A lone phenylalanine at the end of a helix sits against the first VH loop of the antibody examined here. It belongs to the target, a recombinase family protein from Nocardia, possibly just one domain of it.

Target sequence: MSTRPIALGYLRRDVSGVSQVWDETQIRSLAKRFGYELAKTVTFGPDTAERMAKLVAAVRRAAAEAVFVPNVEHFDGGRVPAELVRLCDVTTISPEYTHARWAIPLGGPAPEPG

Starting antibody Fv: VH: QVQLQESGPGLVKPSETLSLTCTVSGFSIGPLLWHWVRQAPGKGLEWLGVINNLGNTTYNTPFTSRLTISVDTSKNQFSLKLSSVTAADTAVYYCARGISGSFAHWGQGTLVTVSS VL: EIVLTQSPDFQSVTPKEKVTITCRASQSIIDELHWYQQKPDQSPKLLIKHATRLHSGIPSRFSGSGSGTDFTLTINSLEAEDAATYYCQQSYNYPLTFGQGTKLEIK

Modelled complex:
Amino acid sequence: MSTRPIALGYLRRDVSGVSQVWDETQIRSLAKRFGYELAKTVTFGPDTAERMAKLVAAVRRAAAEAVFVPNVEHFDGGRVPAELVRLCDVTTISPEYTHARWAIPLGGPAPEPG
Amino acid sequence: QVQLQESGPGLVKPSETLSLTCTVSGFSIGPLLWHWVRQAPGKGLEWLGVINNLGNTTYNTPFTSRLTISVDTSKNQFSLKLSSVTAADTAVYYCARGISGSFAHWGQGTLVTVSS
Amino acid sequence: EIVLTQSPDFQSVTPKEKVTITCRASQSIIDELHWYQQKPDQSPKLLIKHATRLHSGIPSRFSGSGSGTDFTLTINSLEAEDAATYYCQQSYNYPLTFGQGTKLEIK
Repeated sequence: MSTRPIALGYLRRDVSGVSQVWDETQIRSLAKRFGYELAKTVTFGPDTAERMAKLVAAVRRAAAEAVFVPNVEHFDGGRVPAELVRLCDVTTISPEYTHARWAIPLGGPAPEPG
Repeated sequence: QVQLQESGPGLVKPSETLSLTCTVSGFSIGPLLWHWVRQAPGKGLEWLGVINNLGNTTYNTPFTSRLTISVDTSKNQFSLKLSSVTAADTAVYYCARGISGSFAHWGQGTLVTVSS
Repeated sequence: EIVLTQSPDFQSVTPKEKVTITCRASQSIIDELHWYQQKPDQSPKLLIKHATRLHSGIPSRFSGSGSGTDFTLTINSLEAEDAATYYCQQSYNYPLTFGQGTKLEIK
């Protein structure tokens, strides 16, 4: 019997827009459905400075093994940042897909090293 | 809690196909990474391969011609077929869930013996 | 393929003593090294992930250190139930690989 791995949710409020409550609900639902303990969902606005540094710090603080995000448009450039995927899996809701932590690519190009 | 259970025949004849199923209970298989690992009696652990929810796989090099891993999300199962088995394929077979590269969740393992 | 070489292959130790087991990778794997304990007739049990992170529910006498090519598992005050075989595993590149194992026995 194993304990549940820790996850965080992540979204940008300006990308979710009117769907923010729905996006947060889906993050909670999918994290639970996939056997994670969701510690919290981190949300940032468009003017939040150093968003990825703050998210990385939250991942480390929570010892999170995954970040759940509505889709990759929540990241600058529409790509999962190398510095994030080096630390944990990044799972999108739409499409349902996992960008595996560091150097374990399936079905696509490998994440860039940070 | 996530639980994994291997099932399948414990005895397989040489040259035939070894077939195992891992049933995942408590949670959905989802967009996660699912692995097969084996251990011959008295020997170390040997990684066989991995599959995601889209059916994309990667196999350990010696097994690329004989190994098929598949997933059935509607049954919350993933499976292993190893063709043309010999006595060298006698082992305990484990299914495991991959999370950030490590295996926190393992099945109990099932012994498969290849013998006439 | 990344080869993991553990040392020693076997160690007989006295309870309450400190035990160290090493794992050396054939190339840098940064911190993508995990440690498992396996008792007879049981599935492997995750102890340490990503070189240094104690898995939930594992006693604090277990710790991991190292990065790059050289990694160490430490049991800081050995208990009788720690008699087992220990494996390192890398997740830096496919194929995923395990070390050959280190068997610990209690004197």

All structures and binding outcomes here are computed predictions, not measurements. Numbering is sequential along each chain. Antibody residues carry a VH or VL label, and unlabelled residues are the target's.

Problem: VH Ser100 hydrogen-bonds to Asp89 and the Glu65 backbone, and rests against Arg101. What happens on changing VH serine 100 to methionine?

Solution: The modelled interaction gets far weaker, so the start remains the working design. Methionine cannot be placed reliably. Probably this spot needs a small polar group that can approach the target's backbone.

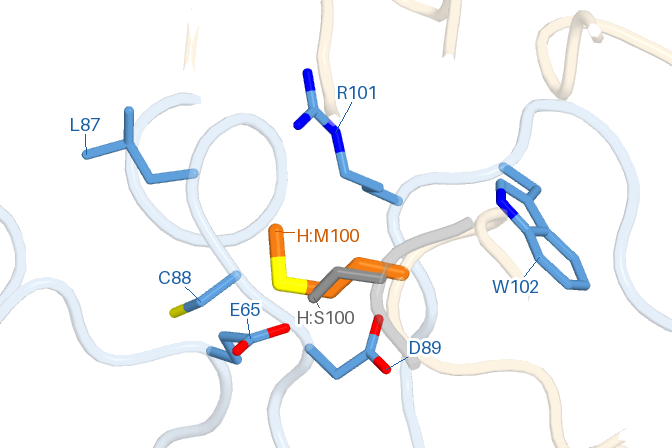
VH serine 100 to methionine, with the old side chain gray, the new one orange, and target residues including Glu65, Asp89 and Arg101 blue. Dashes in these pictures mark polar contacts in a single prediction; the text goes by what most predictions agree on, which may be fewer bonds.

Problem: VH Ser28 touches Arg33 and Phe34, and its backbone hydrogen-bonds to that of Arg33. What about VH serine 28 to aspartate?

Solution: Predicted binding is about the same, and serine stays. Aspartate keeps those contacts and adds a salt bridge to Arg33, perhaps offset by the cost of stripping water from the charges.

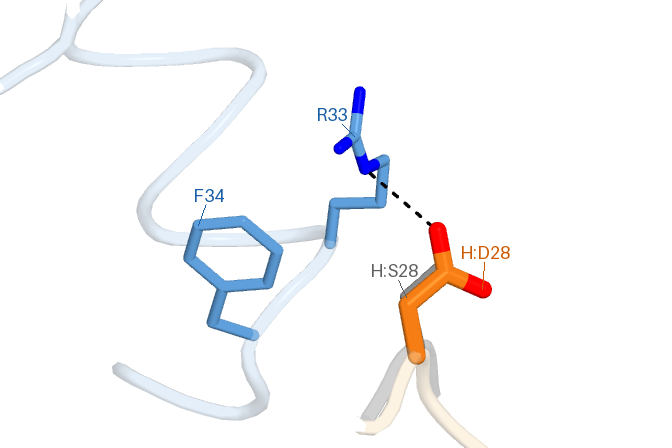
VH serine 28 to aspartate, beside Arg33 and Phe34.

Problem: VH Ala104 has no consistent contact with the target. How does VH alanine 104 to tyrosine fare?

Solution: It is predicted to improve binding and joins the working design. The ring lies against Pro5 and Glu65, likely filling space that alanine leaves empty, and the tyrosine hydrogen-bonds to Glu65. Elsewhere, VH Asn56 gains a bond to the Leu106 backbone.

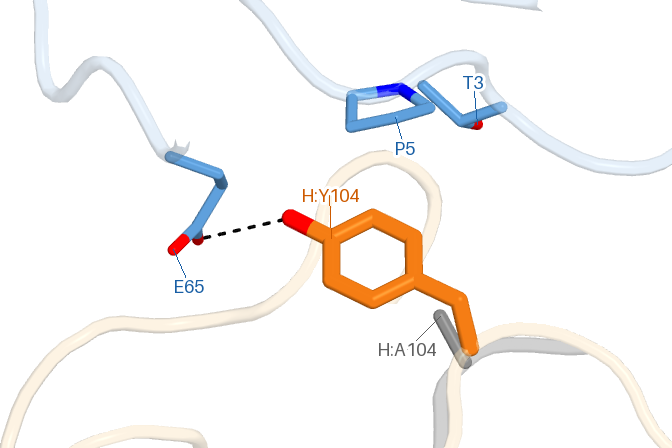
VH alanine 104 to tyrosine, with Thr3, Pro5 and Glu65.

Problem: VH Pro31 nestles among Phe34, Glu96 and Tyr97, with its backbone bonded to Thr98. What follows from VH proline 31 to histidine?

Solution: This candidate is less likely to bind, by the model, and is set aside. Histidine touches Phe34 and hydrogen-bonds to Thr98 but gives up Glu96 and Tyr97. Proline's compact ring seems to fit better.

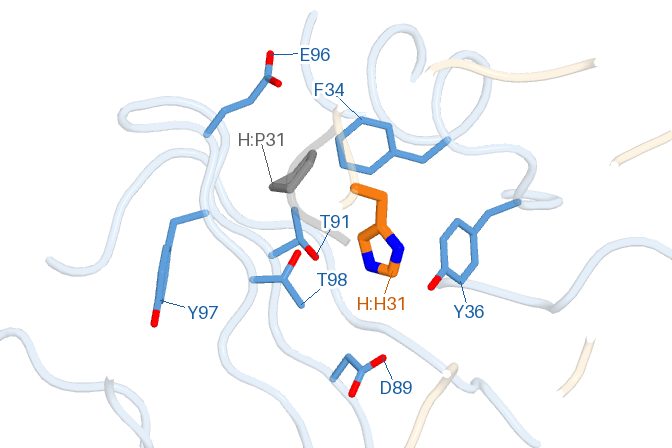
VH proline 31 to histidine, among Phe34, Glu96, Tyr97 and Thr98.

Problem: VH Ser28 lies against Phe34 and pairs backbones with Arg33. What does VH serine 28 to isoleucine do?

Solution: The modelled interaction gets weaker, so serine remains. Isoleucine still meets Phe34 but loses Arg33, backbone bond included. Branching so close to the main chain may disturb that pairing.

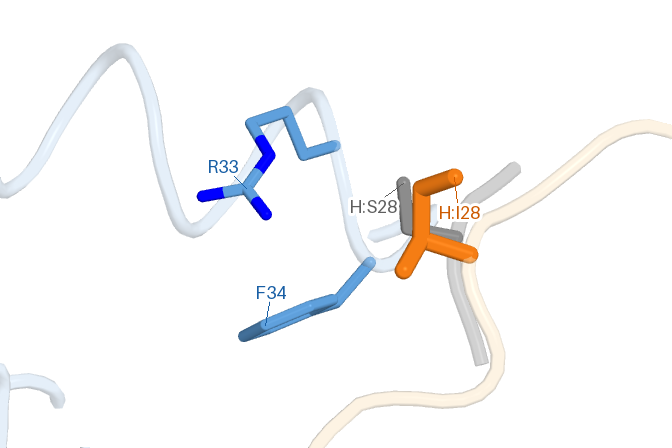
VH serine 28 to isoleucine, beside Arg33 and Phe34.

Problem: VL His50 hydrogen-bonds to Glu65 and Arg101, while VL Tyr92 leans on Trp102. What if a candidate combines VL histidine 50 to glutamine with VL tyrosine 92 to methionine?

Solution: Predicted binding hardly moves, and neither is kept. Glutamine touches Arg101 without those hydrogen bonds, and methionine maintains the Trp102 contact. The patch appears tolerant, although the effects could cancel.

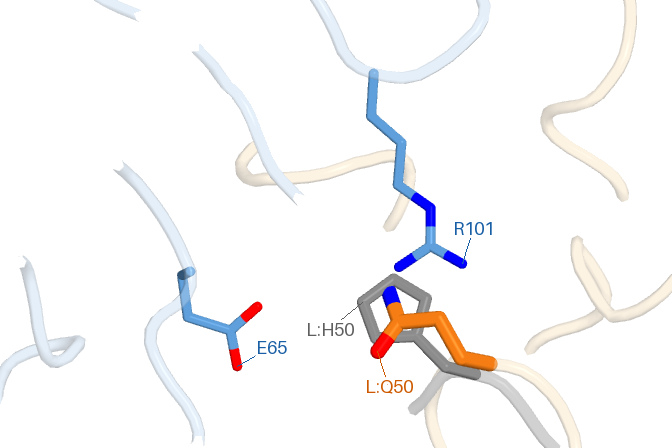
VL histidine 50 to glutamine, with Glu65 and Arg101.

Problem: VL Glu32 forms a salt bridge with Arg101 and presses against Trp102. What comes of VL glutamate 32 to alanine?

Solution: The modelled interaction gets stronger, and alanine is carried forward. It retains only Trp102, so the contacts do not explain the gain. With VL Asp31 also placed to pair with Arg101, burying another carboxylate may cost more than it returns.

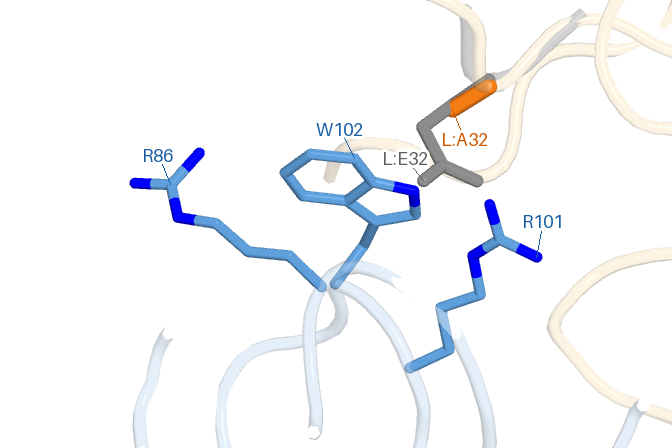
VL glutamate 32 to alanine, with Arg86, Arg101 and Trp102.

Problem: VH Pro31 now touches Thr91 as well as Phe34, Glu96 and Tyr97. How does VH proline 31 to tyrosine compare?

Solution: It is predicted to impair binding greatly, and proline stays. Tyrosine holds Phe34, Glu96 and the bond to Thr98 but loses Thr91 and Tyr97. As with histidine, a bulky aromatic probably cannot settle where proline does.

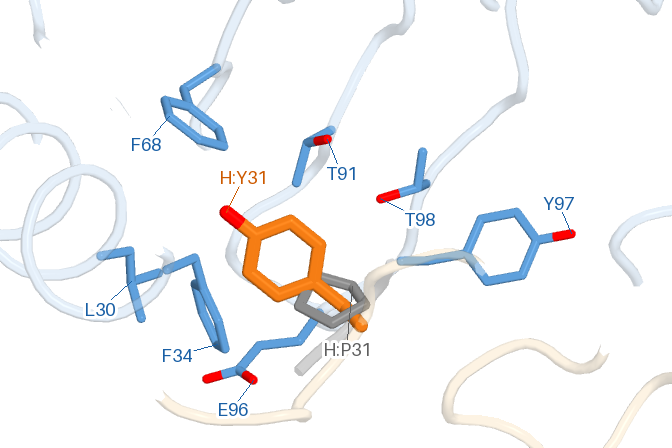
VH proline 31 to tyrosine, among Phe34, Thr91, Glu96 and Tyr97.

Problem: VH Thr58 only grazes Leu106 and Gly107. What is the effect of VH threonine 58 to asparagine?

Solution: The modelled interaction is essentially unchanged, so threonine remains. Asparagine just brushes Leu106, suggesting that this position is too peripheral to matter much.

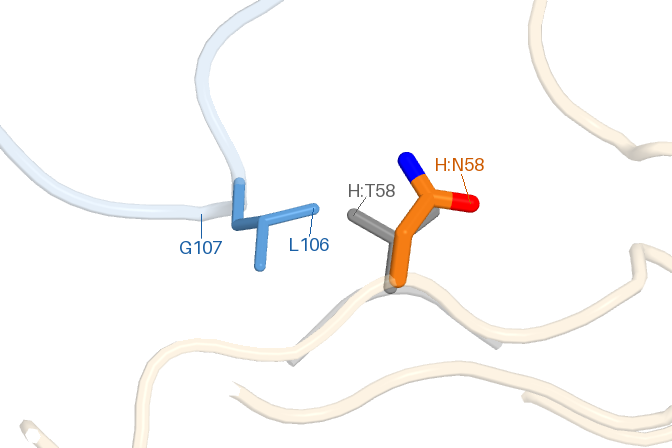
VH threonine 58 to asparagine, near Leu106 and Gly107.

Problem: VH Leu32 rests against Tyr36. Where does VH leucine 32 to asparagine lead?

Solution: By the model, this candidate is more likely to bind, and it becomes the working design. Asparagine hydrogen-bonds to Tyr36 and the Phe34 backbone, while VH Arg97 gains contacts with Pro5 and the Gly35 backbone. The amide likely satisfies polar groups that leucine can only cover.

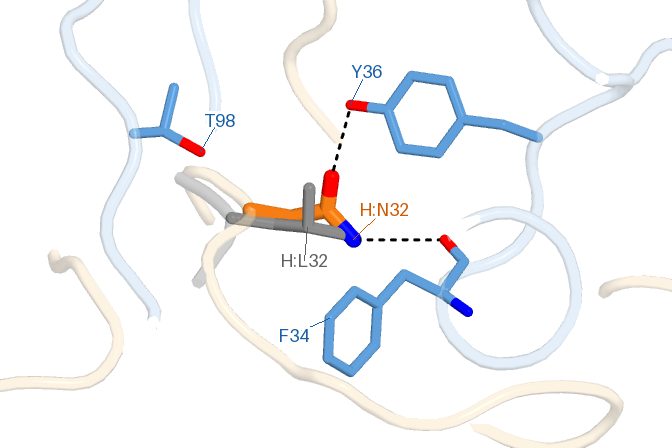
VH leucine 32 to asparagine, with Phe34, Tyr36 and Thr98.

Problem: VH Gly30 makes glancing contact with Phe34. What happens with VH glycine 30 to tyrosine?

Solution: The substitution is predicted to impair binding and is dropped. Tyrosine reaches Glu96, but neighbouring VH Pro31 loses Thr91 and Tyr97. The added bulk may shift the loop out of place.

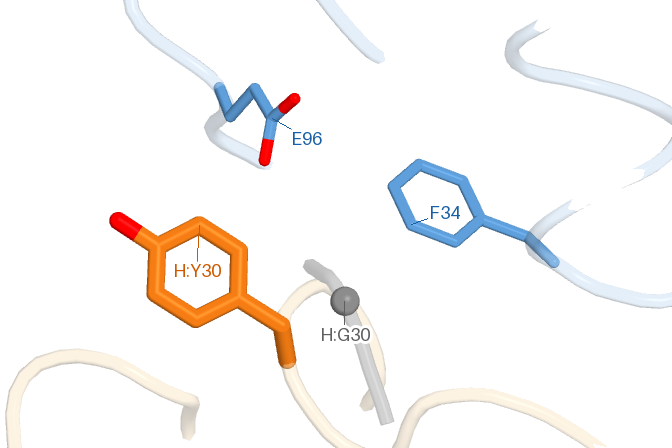
VH glycine 30 to tyrosine, near Phe34 and Glu96.

Problem: VH Ser28 touches Phe34 and keeps its backbone bond to Arg33, while VL Asn93 skims Ile104. How do VH serine 28 to tryptophan and VL asparagine 93 to serine fare together?

Solution: The modelled interaction gets stronger, and both are kept. Tryptophan preserves the backbone bond and lies against both Arg33 and Phe34, whereas the new serine scarcely reaches Ala103. The broad indole ring plausibly helps, but neither substitution is tested alone, so the gain belongs to the pair.

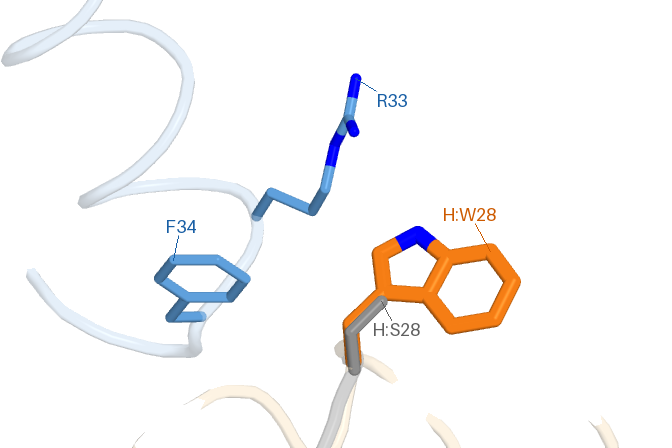
VH serine 28 to tryptophan, beside Arg33 and Phe34.

Problem: VL Tyr94 sits against Ala103. What about VL tyrosine 94 to valine?

Solution: The model rates this candidate about as likely to bind, and tyrosine stays. Valine meets Ile104 and Pro105 instead, apparently an even trade of nonpolar contacts.

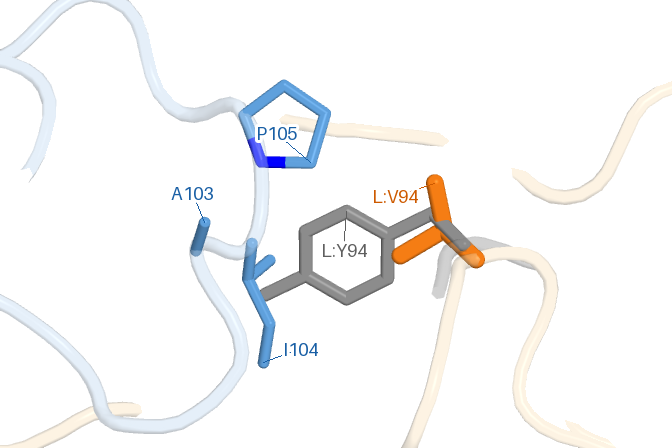
VL tyrosine 94 to valine, with Ala103, Ile104 and Pro105.

Problem: VH Phe27 covers Phe34 and Gly35. What does VH phenylalanine 27 to asparagine do?

Solution: The modelled interaction gets weaker, so phenylalanine remains. Asparagine touches the same residues and bonds to the Phe34 backbone, but VH Asn32 loses its own bond there, and VH Arg97 loses Pro5 and its bond to Gly35. The new amide may compete with an established network.

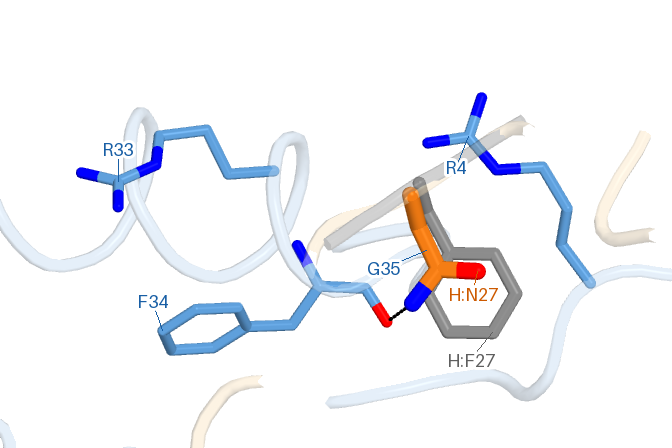
VH phenylalanine 27 to asparagine, with Arg4, Phe34 and Gly35.

Problem: VH Asn56 hydrogen-bonds to the Leu106 backbone, while VH Arg97 touches Pro5 and bonds to the backbone at Phe34 and Gly35. What results from VH asparagine 56 to valine plus VH arginine 97 to lysine?

Solution: The pair is predicted to impair binding, and neither is kept. Valine contacts Leu106 without a hydrogen bond, and lysine retains only the bond to Phe34. Lost backbone bonds are a likely cause, though either substitution could be responsible.

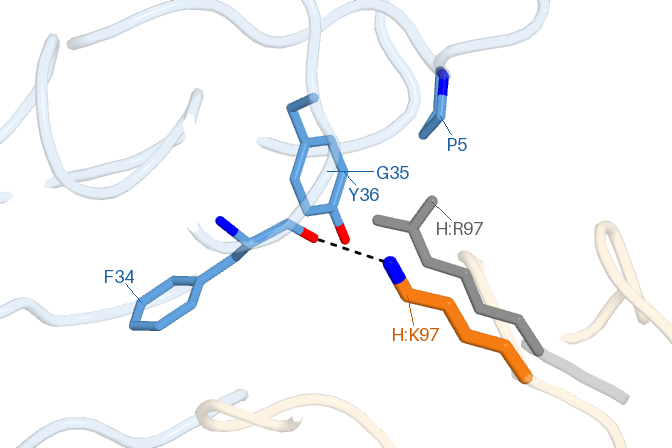
VH arginine 97 to lysine, with Pro5, Phe34 and Gly35.

Problem: VH Tyr104 lies against Pro5 and hydrogen-bonds to Glu65. How does VH tyrosine 104 to phenylalanine compare?

Solution: Predicted binding holds about level, and tyrosine stays. Phenylalanine touches both residues without the hydrogen bond, which suggests that the ring supplies most of the advantage over alanine.

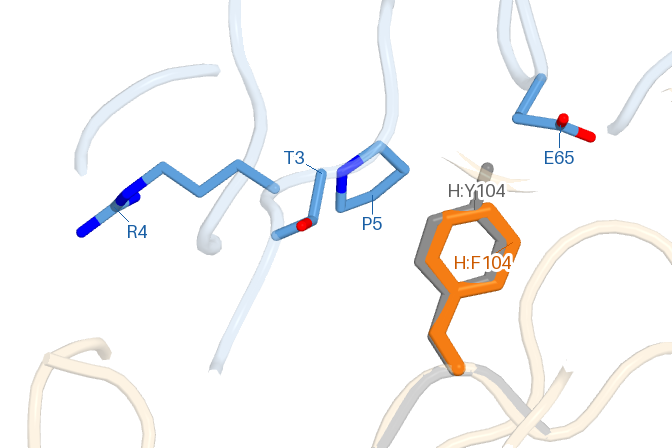
VH tyrosine 104 to phenylalanine, with Pro5 and Glu65.

The best design overall carries VH Trp28, VH Asn32, VH Tyr104, VL Ala32 and VL Ser93. Its interface is confidently modelled, and it is predicted to bind far better than the start.

Final sequence: VH: QVQLQESGPGLVKPSETLSLTCTVSGFWIGPNLWHWVRQAPGKGLEWLGVINNLGNTTYNTPFTSRLTISVDTSKNQFSLKLSSVTAADTAVYYCARGISGSFYHWGQGTLVTVSS VL: EIVLTQSPDFQSVTPKEKVTITCRASQSIIDALHWYQQKPDQSPKLLIKHATRLHSGIPSRFSGSGSGTDFTLTINSLEAEDAATYYCQQSYSYPLTFGQGTKLEIK

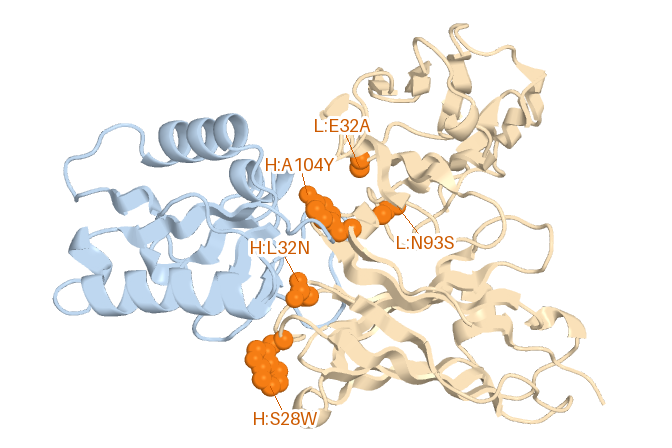
The whole final complex, with the target pale blue, the antibody pale orange, and side chains that differ from the start as orange spheres.

So what does this target want? Around Arg33 to Tyr36, the predictions favor nonpolar cover combined with hydrogen bonds to the target's backbone. That means an aromatic ring at VH 27, compact proline at VH 31, asparagine at VH 32 and probably arginine at VH 97. At VH 28, they favor a residue that preserves the backbone pairing with Arg33, as tryptophan does.

Near Pro5, Glu65 and Asp89, the predictions favor an aromatic at VH 104 and a small polar serine at VH 100. Facing Arg101 and Trp102, they prefer alanine to glutamate at VL 32, leaving VL Asp31 to supply the salt bridge. They argue against bulky aromatics at VH 30 or 31, isoleucine at VH 28, asparagine at VH 27 and methionine at VH 100, and they give no automatic reward for an extra salt bridge.